Researcher: The target is a MoaD/ThiS family protein from an Armatimonadota bacterium, possibly a single domain of it: MDAMKVEVRLFGSLREYLPQDARGHRAFVELDDGSTVHSLLQRLGVPNISYVVTVNDEAVDALHQLQDGDVVSVFPPIAGG

The starting binder is a nanobody: QVQLQESGGGLVQAGGSLRLSCAASGSTVSDNDVTWYRQAPGKQREWVATMTRGGRGVYASSVEGRFTLSRDNAKNTVYLQMNSLKPEDTAVYYCNLDDDGVDYWGQGTQVTVSS

Computed backbone of the complex, before any changes:
Amino acid sequence: MDAMKVEVRLFGSLREYLPQDARGHRAFVELDDGSTVHSLLQRLGVPNISYVVTVNDEAVDALHQLQDGDVVSVFPPIAGG
Amino acid sequence: QVQLQESGGGLVQAGGSLRLSCAASGSTVSDNDVTWYRQAPGKQREWVATMTRGGRGVYASSVEGRFTLSRDNAKNTVYLQMNSLKPEDTAVYYCNLDDDGVDYWGQGTQVTVSS
């Protein structure tokens, strides 16, 4: 029964993927231990598109493993560099 | 009671610069994400840039490299420096702050870029 809870914050057009119990641009999401950024975004139904993700204000990739209490921010696609 | 006041908009020629300000009261800009949105006539409100509470600026691809966020905590104000302005940047610019799950919006400031 080990689960973790993260705070997710979605910006711009991504706000449409927030759960119905979201407040403002943020919601809390329960995940299994060992879940990644990719797991979170799949759970929310966010399309597999290019976006910027930060965890606790540090940029990460989709394979980044999440921990209980993490704050995950997801921003709409930026120009490819 | 949280209030946001945008200022700094105006009329400018293409290639020019403007600096927008979002001054907050009743909430602290360094404790919350502060986001700029814009809305042109007949279009949906569009995300422009976010100053995260940790001080990181994140930008939409349409403005990256031209717009820069900064923050003055003593004045409780977030700034959007807009350089190399284009007619497509013409819009009402809105400041948004989410404090404890509640969105607050300013009244907006008009930016008009003439060709």

Where do they meet?

Modeller: On a site combining the target's Phe11 and Phe75 with the basic Arg9, Arg15 and Arg26, plus loops around Gly24, Asp57 and Ile78. The nanobody uses its CDRs and framework residues such as Tyr37 and Trp47. Numbering is sequential, not by an antibody scheme. All structures and binding outcomes here are computed predictions, not measurements. Mutations are always in the nanobody, and each mutant is built on and compared with the reference, the best design so far.

Researcher: Take Asp33Pro with Arg53Gln. Asp33, in CDR1, forms a salt bridge with the target's Arg9, lies against Phe11 and hydrogen-bonds to His25. Arg53, in CDR2, sits near the like-charged Arg9.

Modeller: The modelled interaction gets weaker, with no reliable pose. Losing the salt bridge may outweigh any relief of repulsion, though the mutations aren't tested separately.

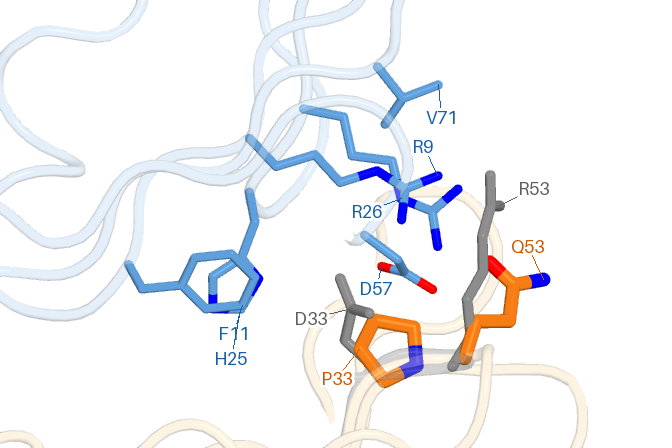
Asp33Pro and Arg53Gln near the target's Arg9, Phe11 and His25, with old side chains gray, new ones orange and target residues blue. Dashes in these pictures mark polar contacts in a single prediction; the text goes by what most predictions agree on, which may be fewer bonds.

Researcher: What about Thr35Ser and Tyr59Phe? Thr35 grazes the target's Phe11, and Tyr59 its Ile78.

Modeller: The modelled interaction is essentially unchanged, so the reference stays. Ser35 still grazes Phe11, and Phe59 makes no consistent contact. The missing methyl and hydroxyl apparently contribute little.

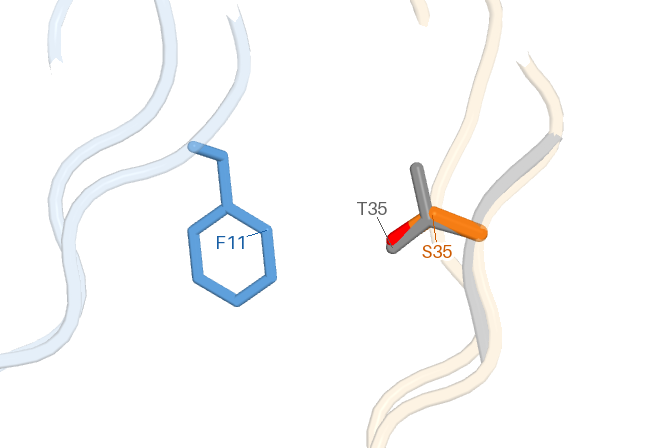
Thr35Ser beside the target's Phe11.

Researcher: In CDR3, Asp98His with Gly101Ser? Asp98 hydrogen-bonds with the target's His25 and Arg26 and forms a salt bridge with the latter. Gly101 bonds backbone to backbone with its Gly24.

Modeller: This weakens the modelled interaction and leaves the pose uncertain. Histidine lacks the negative charge that complements Arg26, a plausible cause, although serine may contribute.

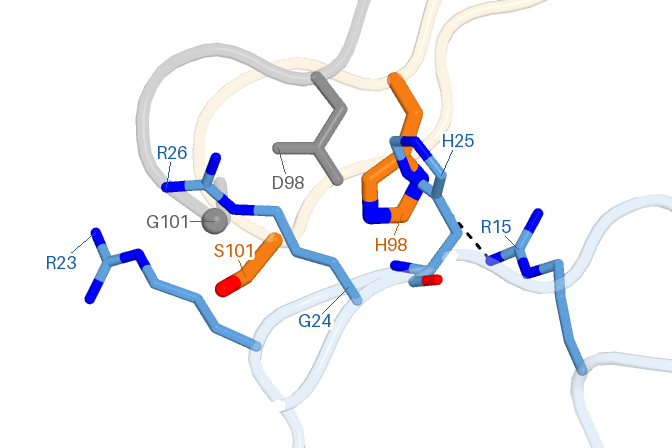
Asp98His and Gly101Ser near the target's Gly24, His25 and Arg26.

Researcher: And Asp98Arg with Gly101Tyr, at those same contacts?

Modeller: The modelled interaction gets much weaker, and no dependable pose emerges. Arginine would put a positive charge against the target's Arg26, probably turning attraction into repulsion. Tyrosine's own effect is unknown.

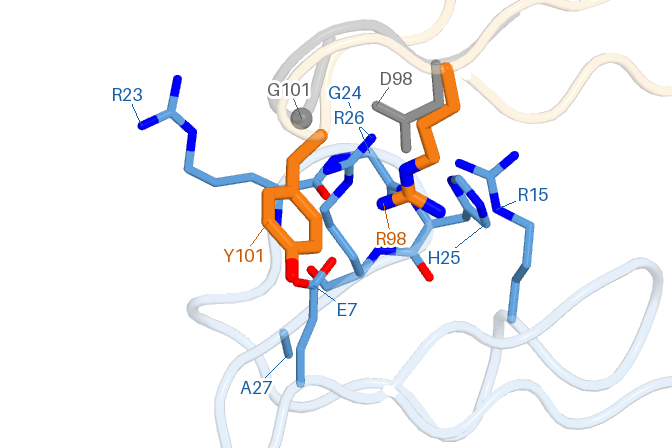
Asp98Arg and Gly101Tyr laid onto the reference pose, near the target's Gly24, His25 and Arg26.

Researcher: Asp99Asn and Gly101Asn? Asp99 only brushes the target's Arg26, while Gly101 has its backbone bond to Gly24.

Modeller: The result is a weaker modelled interaction, without a trustworthy pose. Removing an acid near a basic patch could matter, as could asparagine at 101, but the contacts don't settle it.

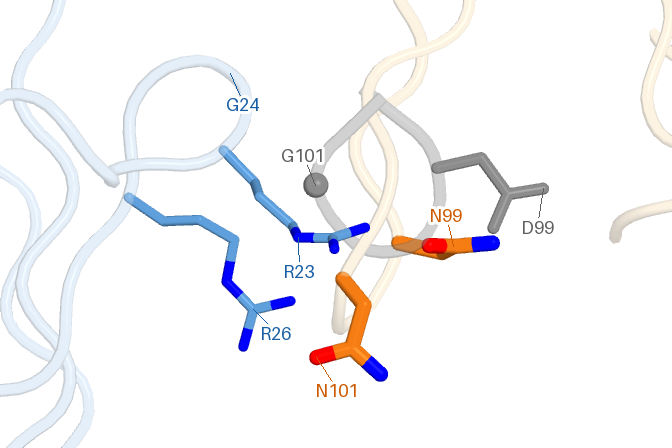
Gly101Asn and Asp99Asn near the target's Arg23, Gly24 and Arg26.

Researcher: How about Asp98Asn and Asp100Met? Asp98 holds the target's His25 and Arg26, and Asp100 skims its Arg23 and Arg26.

Modeller: The modelled interaction weakens, and the placement is unresolved. Asparagine keeps roughly aspartate's shape, which hints that charge matters, but both mutations remove an acid and either could be responsible.

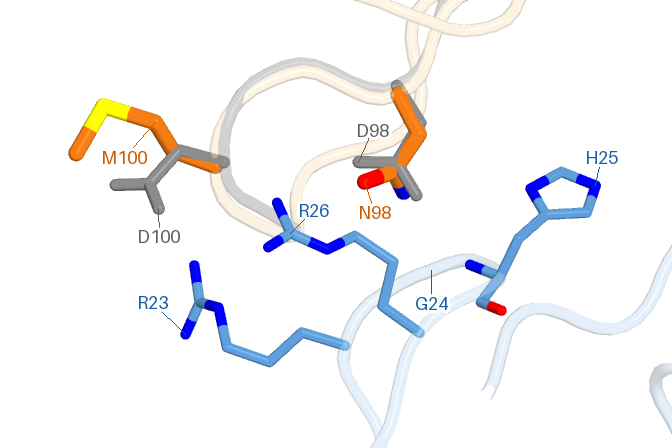
Asp98Asn and Asp100Met by the target's Arg23, His25 and Arg26.

Researcher: Asp33Pro with Val58Tyr? Asp33 pairs with the target's Arg9, and Val58, in CDR2, rests on its Phe75.

Modeller: That gives a weaker modelled interaction and no settled pose. Both proline mutants lose the salt bridge, making it a shared suspect. Tyrosine might also be too bulky against Phe75.

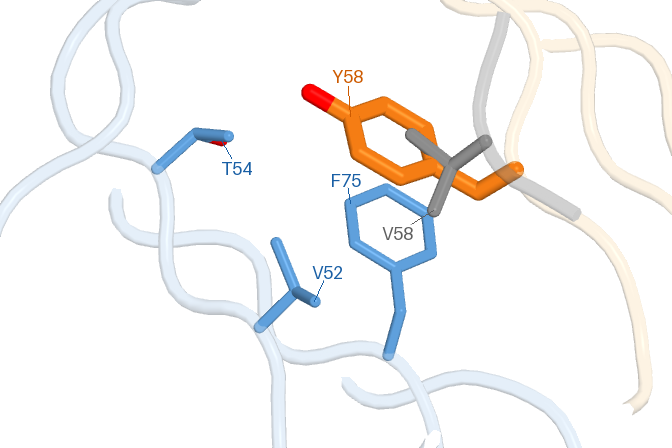
Val58Tyr near the target's Val52, Thr54 and Phe75.

Researcher: Arg56Val and Gly101Phe? Arg56, in CDR2, lightly touches the target's Thr54, Asp57 and Ala59. Gly101 contacts its Gly24 through the backbone.

Modeller: The modelled interaction gets stronger, and this becomes the reference. Phe101 lies across the target's Arg26, Ala27 and Phe28, while Val56 has no lasting contact. Asp98 loses its hydrogen bond to the His25 side chain. The ring likely helps by covering strand surface that glycine cannot reach, though it isn't isolated here.

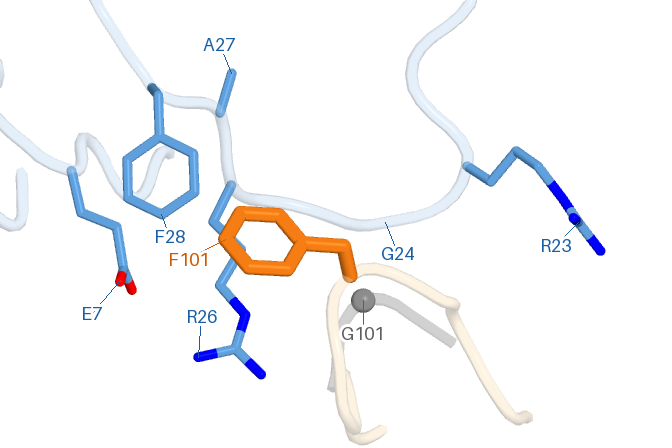
Gly101Phe near the target's Arg26, Ala27 and Phe28.

Researcher: What does Arg53Trp do alone? Arg53 still sits close to the target's Arg9.

Modeller: It strengthens the modelled interaction and is carried forward. Trp53 only grazes the target's Arg9 and Asp57, but the nanobody's Thr52 now hydrogen-bonds to Asp57, Val56 leans on that residue too, and Phe101 gains the backbone bond to Gly24. Removing repulsion probably lets CDR2 settle closer.

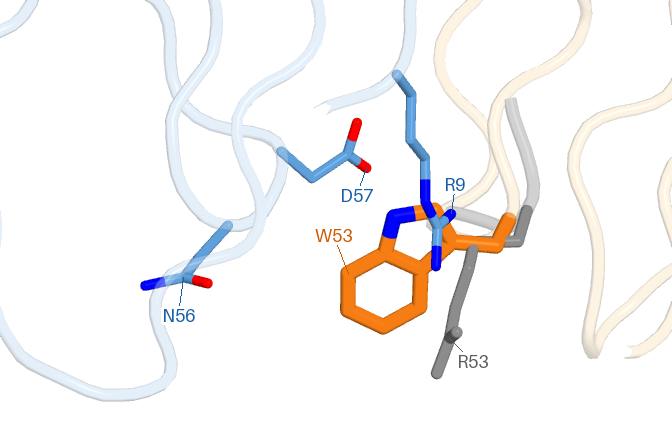
Arg53Trp near the target's Arg9, Asn56 and Asp57.

Researcher: Asp33Gln with Val58Thr? Asp33 contacts the target's Arg9 and Phe11, and Val58 its Phe75.

Modeller: The modelled interaction becomes far weaker, with no credible pose. Glutamine cannot make the salt bridge, and threonine brings a hydroxyl to a hydrophobic contact. Either could be costly.

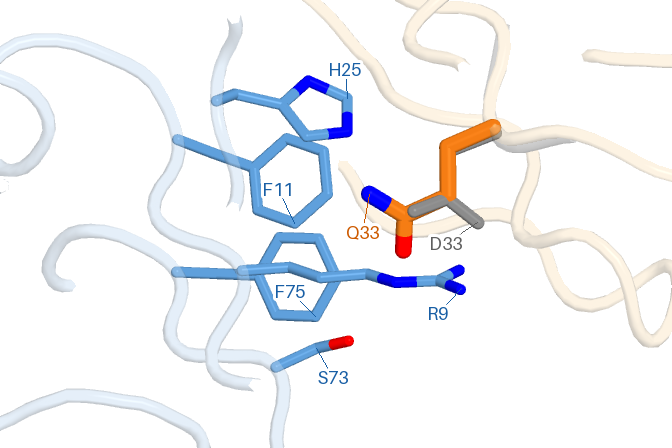
Asp33Gln laid onto the reference pose, near the target's Arg9, Phe11 and His25.

Researcher: Val56Leu and Asp98Phe? Val56 leans on the target's Asp57, while Asp98 lies along Gly24, His25 and Arg26, with hydrogen bonds and its salt bridge.

Modeller: Here the modelled interaction weakens sharply, and the pose is unreliable. I suspect Phe98 more than the modest change at 56, since it puts an uncharged ring into a polar network.

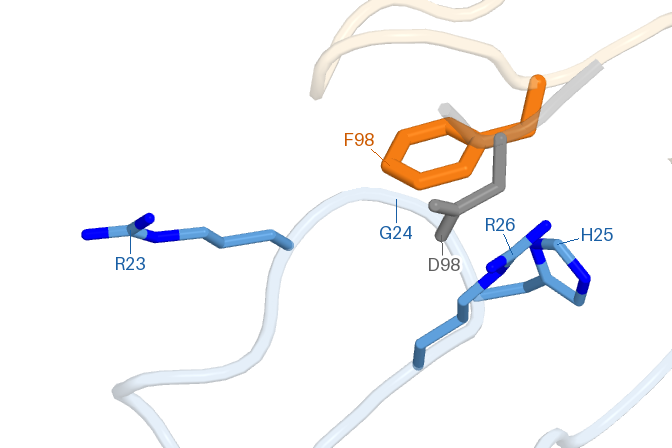
Asp98Phe near the target's Gly24, His25 and Arg26.

Researcher: Val56Arg, restoring the original residue, with Val102Ile? Val56 contacts the target's Asp57, and Val102, in CDR3, brushes its Arg23 and Gly24.

Modeller: A stronger modelled interaction makes this the new reference. Arg56 hydrogen-bonds to the backbone of Asp57, and Ile102 rests against Arg23. Arginine may suit the acidic loop now that CDR2 contacts it more closely, and isoleucine adds reach, but the credit can't be divided.

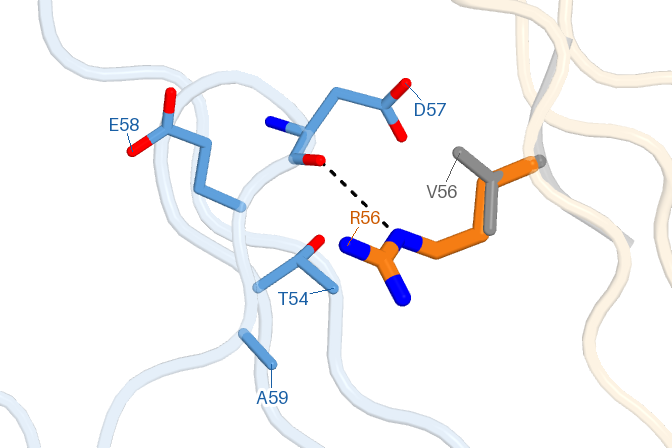
Val56Arg near the target's Thr54, Asp57, Glu58 and Ala59.

Researcher: Asp33Tyr and Gly54Tyr? Asp33 has its contacts with the target's Arg9 and Phe11, and Gly54, in CDR2, just reaches its Asp57.

Modeller: The modelled interaction is much weaker, and the nanobody finds no clear placement. Losing the acid opposite Arg9 is again a likely cause, and either ring could add crowding.

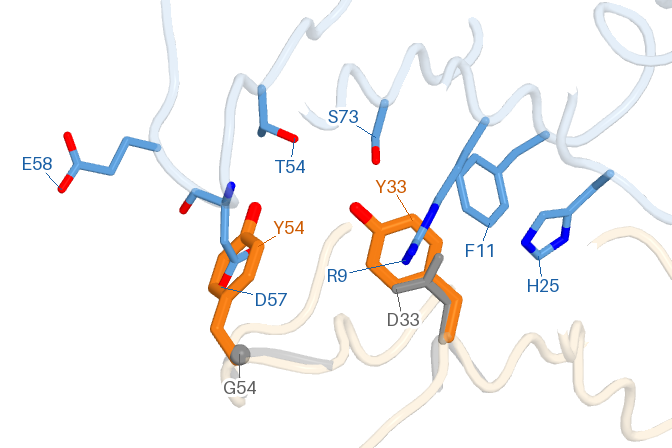
Asp33Tyr and Gly54Tyr laid onto the reference pose, near the target's Arg9, Phe11 and Asp57.

Researcher: Tyr59Ala with Phe101Trp? Tyr59 grazes the target's Ile78. Phe101 covers its Arg26, Ala27 and Phe28 and bonds to the Gly24 backbone.

Modeller: The modelled interaction gets far weaker. Ala59 still grazes Ile78, and Trp101 keeps the old contacts while adding the target's Glu7 and Arg23. The nanobody's Asp33 and Asp98 gain hydrogen bonds to His25, but its Asn32 loses one to Arg26, and Asp98 loses its Gly24 contact and its bond to the Arg26 backbone. The larger ring may displace its neighbours, though alanine isn't ruled out. Touching more residues needn't mean a better fit.

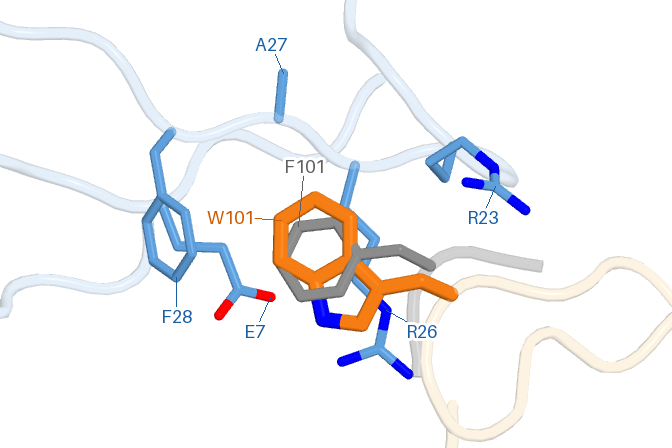
Phe101Trp near the target's Glu7, Arg23, Arg26, Ala27 and Phe28.

Researcher: Gly54Arg and Tyr59Gly? These positions lightly touch the target's Asp57 and Ile78, respectively.

Modeller: The modelled interaction strengthens, and both mutations enter the reference. Arg54 lies against Asp57, and Gly59 makes a backbone hydrogen bond with the target's Ala79. The nanobody's Thr52 gains packing on Asp57, Trp53 on Val71 and Asp33 on His25, while Asp98 loses contact with Gly24. Positive charge plausibly suits Asp57, and glycine's flexibility may permit the backbone pairing, but neither is tested alone.

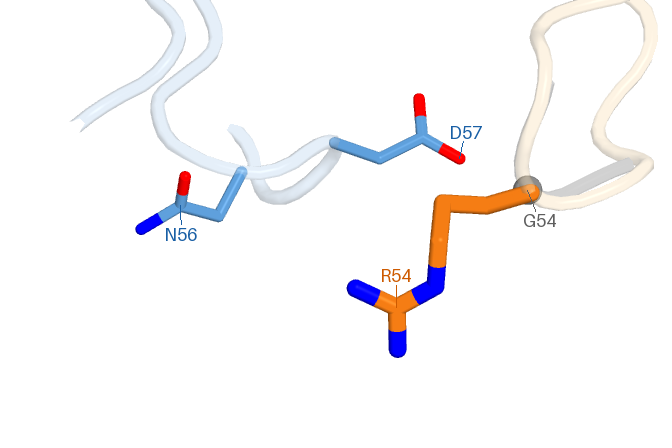
Gly54Arg beside the target's Asn56 and Asp57.

Researcher: Asp98Gln by itself? Asp98 contacts the target's His25 and Arg26 through packing, hydrogen bonds and the Arg26 salt bridge.

Modeller: That mutation alone makes the modelled interaction much weaker. Gln98 hydrogen-bonds to the target's Arg23 and His25 and lies along Gly24 to Arg26, but the salt bridge and backbone bond with Arg26 are gone. The nanobody's Asp33, Trp53 and Phe101 also lose packing. Neutral hydrogen bonds apparently cannot replace this short, charged anchor.

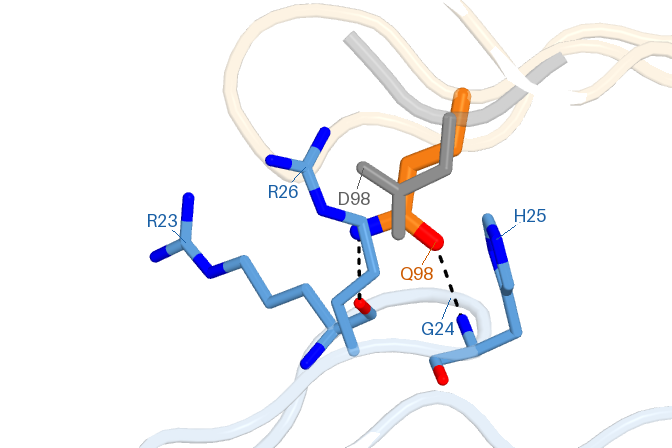
Asp98Gln near the target's Arg23, Gly24, His25 and Arg26.

Researcher: And Phe101Asp alone? Phe101 spans the target's Glu7, Arg26, Ala27 and Phe28, with its backbone bonded to Gly24.

Modeller: There is a large weakening of the modelled interaction. Asp101 rests only on the target's Arg23, and the nanobody's Asp103 loses its backbone bond to that residue. Asp98 regains contacts with Gly24 and His25, without making up the difference. Despite the nearby arginines, this position seems to need the phenyl ring's coverage more than another acid.

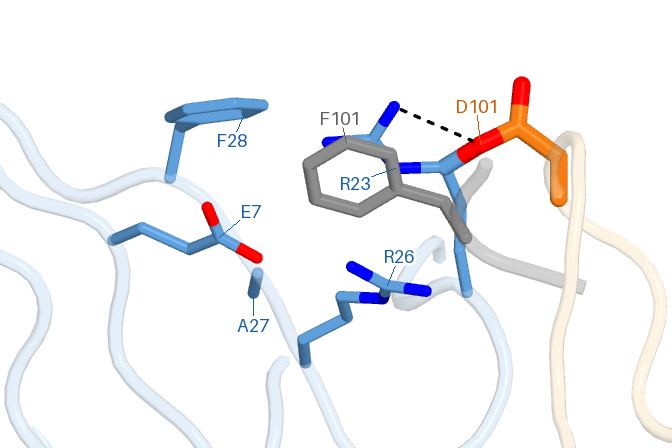
Phe101Asp near the target's Glu7, Arg23, Arg26 and Phe28.

Researcher: Thr50Trp with Asp98Trp? Thr50, in CDR2, sits against the target's Phe11 and Phe75, and Asp98 grips its His25 and Arg26.

Modeller: The modelled interaction ends up far weaker, with no convincing pose. Trp98 gives up the salt bridge, and Trp50 may overfill a space that threonine already occupies.

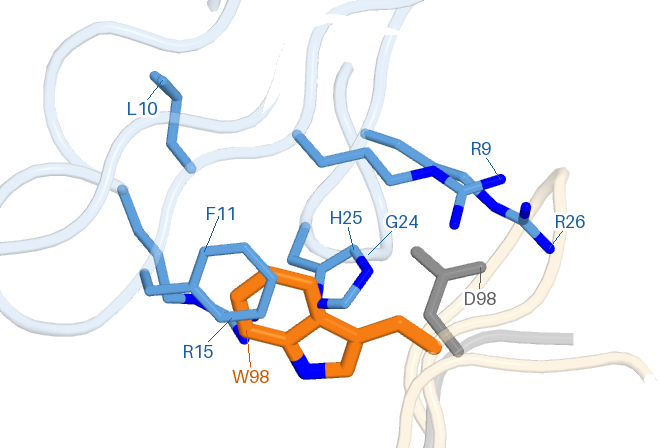
Asp98Trp laid onto the reference pose, near the target's Phe11, Arg15, His25 and Arg26.

Researcher: Which design is best overall?

Modeller: The one carrying Arg53Trp, Gly54Arg, Tyr59Gly, Gly101Phe and Val102Ile, with position 56 back at arginine. Its modelled interaction is far stronger than the start's, and its interface is confidently predicted. The sequence is: QVQLQESGGGLVQAGGSLRLSCAASGSTVSDNDVTWYRQAPGKQREWVATMTWRGRGVGASSVEGRFTLSRDNAKNTVYLQMNSLKPEDTAVYYCNLDDDFIDYWGQGTQVTVSS

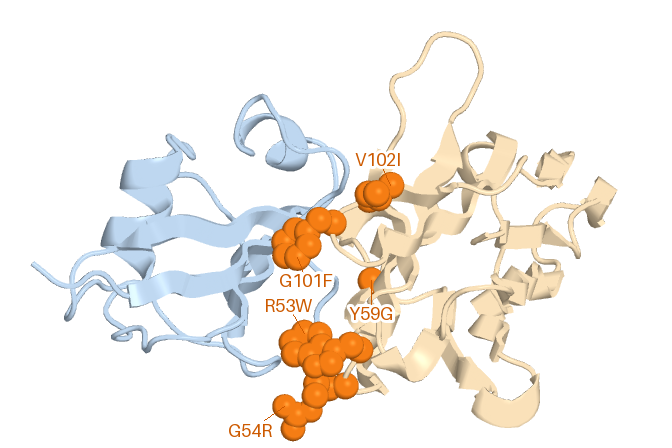
The final complex, with the target pale blue, the nanobody pale orange and side chains that differ from the start as orange spheres.

Researcher: So what does this target want from a binder?

Modeller: The predictions favor acids facing its arginines: the nanobody's Asp98 at Arg26, Asp33 at Arg9 and Asp103 at Arg15. The evidence is firmest for Asp98. Asp33 is only ever replaced alongside another mutation, and Asp103 is never varied.

They also favor phenylalanine at 101, over the target's Arg26 to Phe28, and an uncharged residue, here tryptophan, at 53 beside its Arg9. In the best design, the nanobody's Thr52, Arg54 and Arg56 surround the target's Asp57, with Arg56 forming a salt bridge. Trp47, Thr50 and Val58 cover the patch around the target's Phe11 and Phe75, while Gly59 and Ser61 pair with the backbone of its Ala79 and Pro77.

The predictions argue against giving up the acids at 33 and 98, placing a positive charge beside the target's Arg9, or putting aspartate at 101. More tentatively, since those mutations come in pairs, they disfavor larger rings at 50, 58 and 101.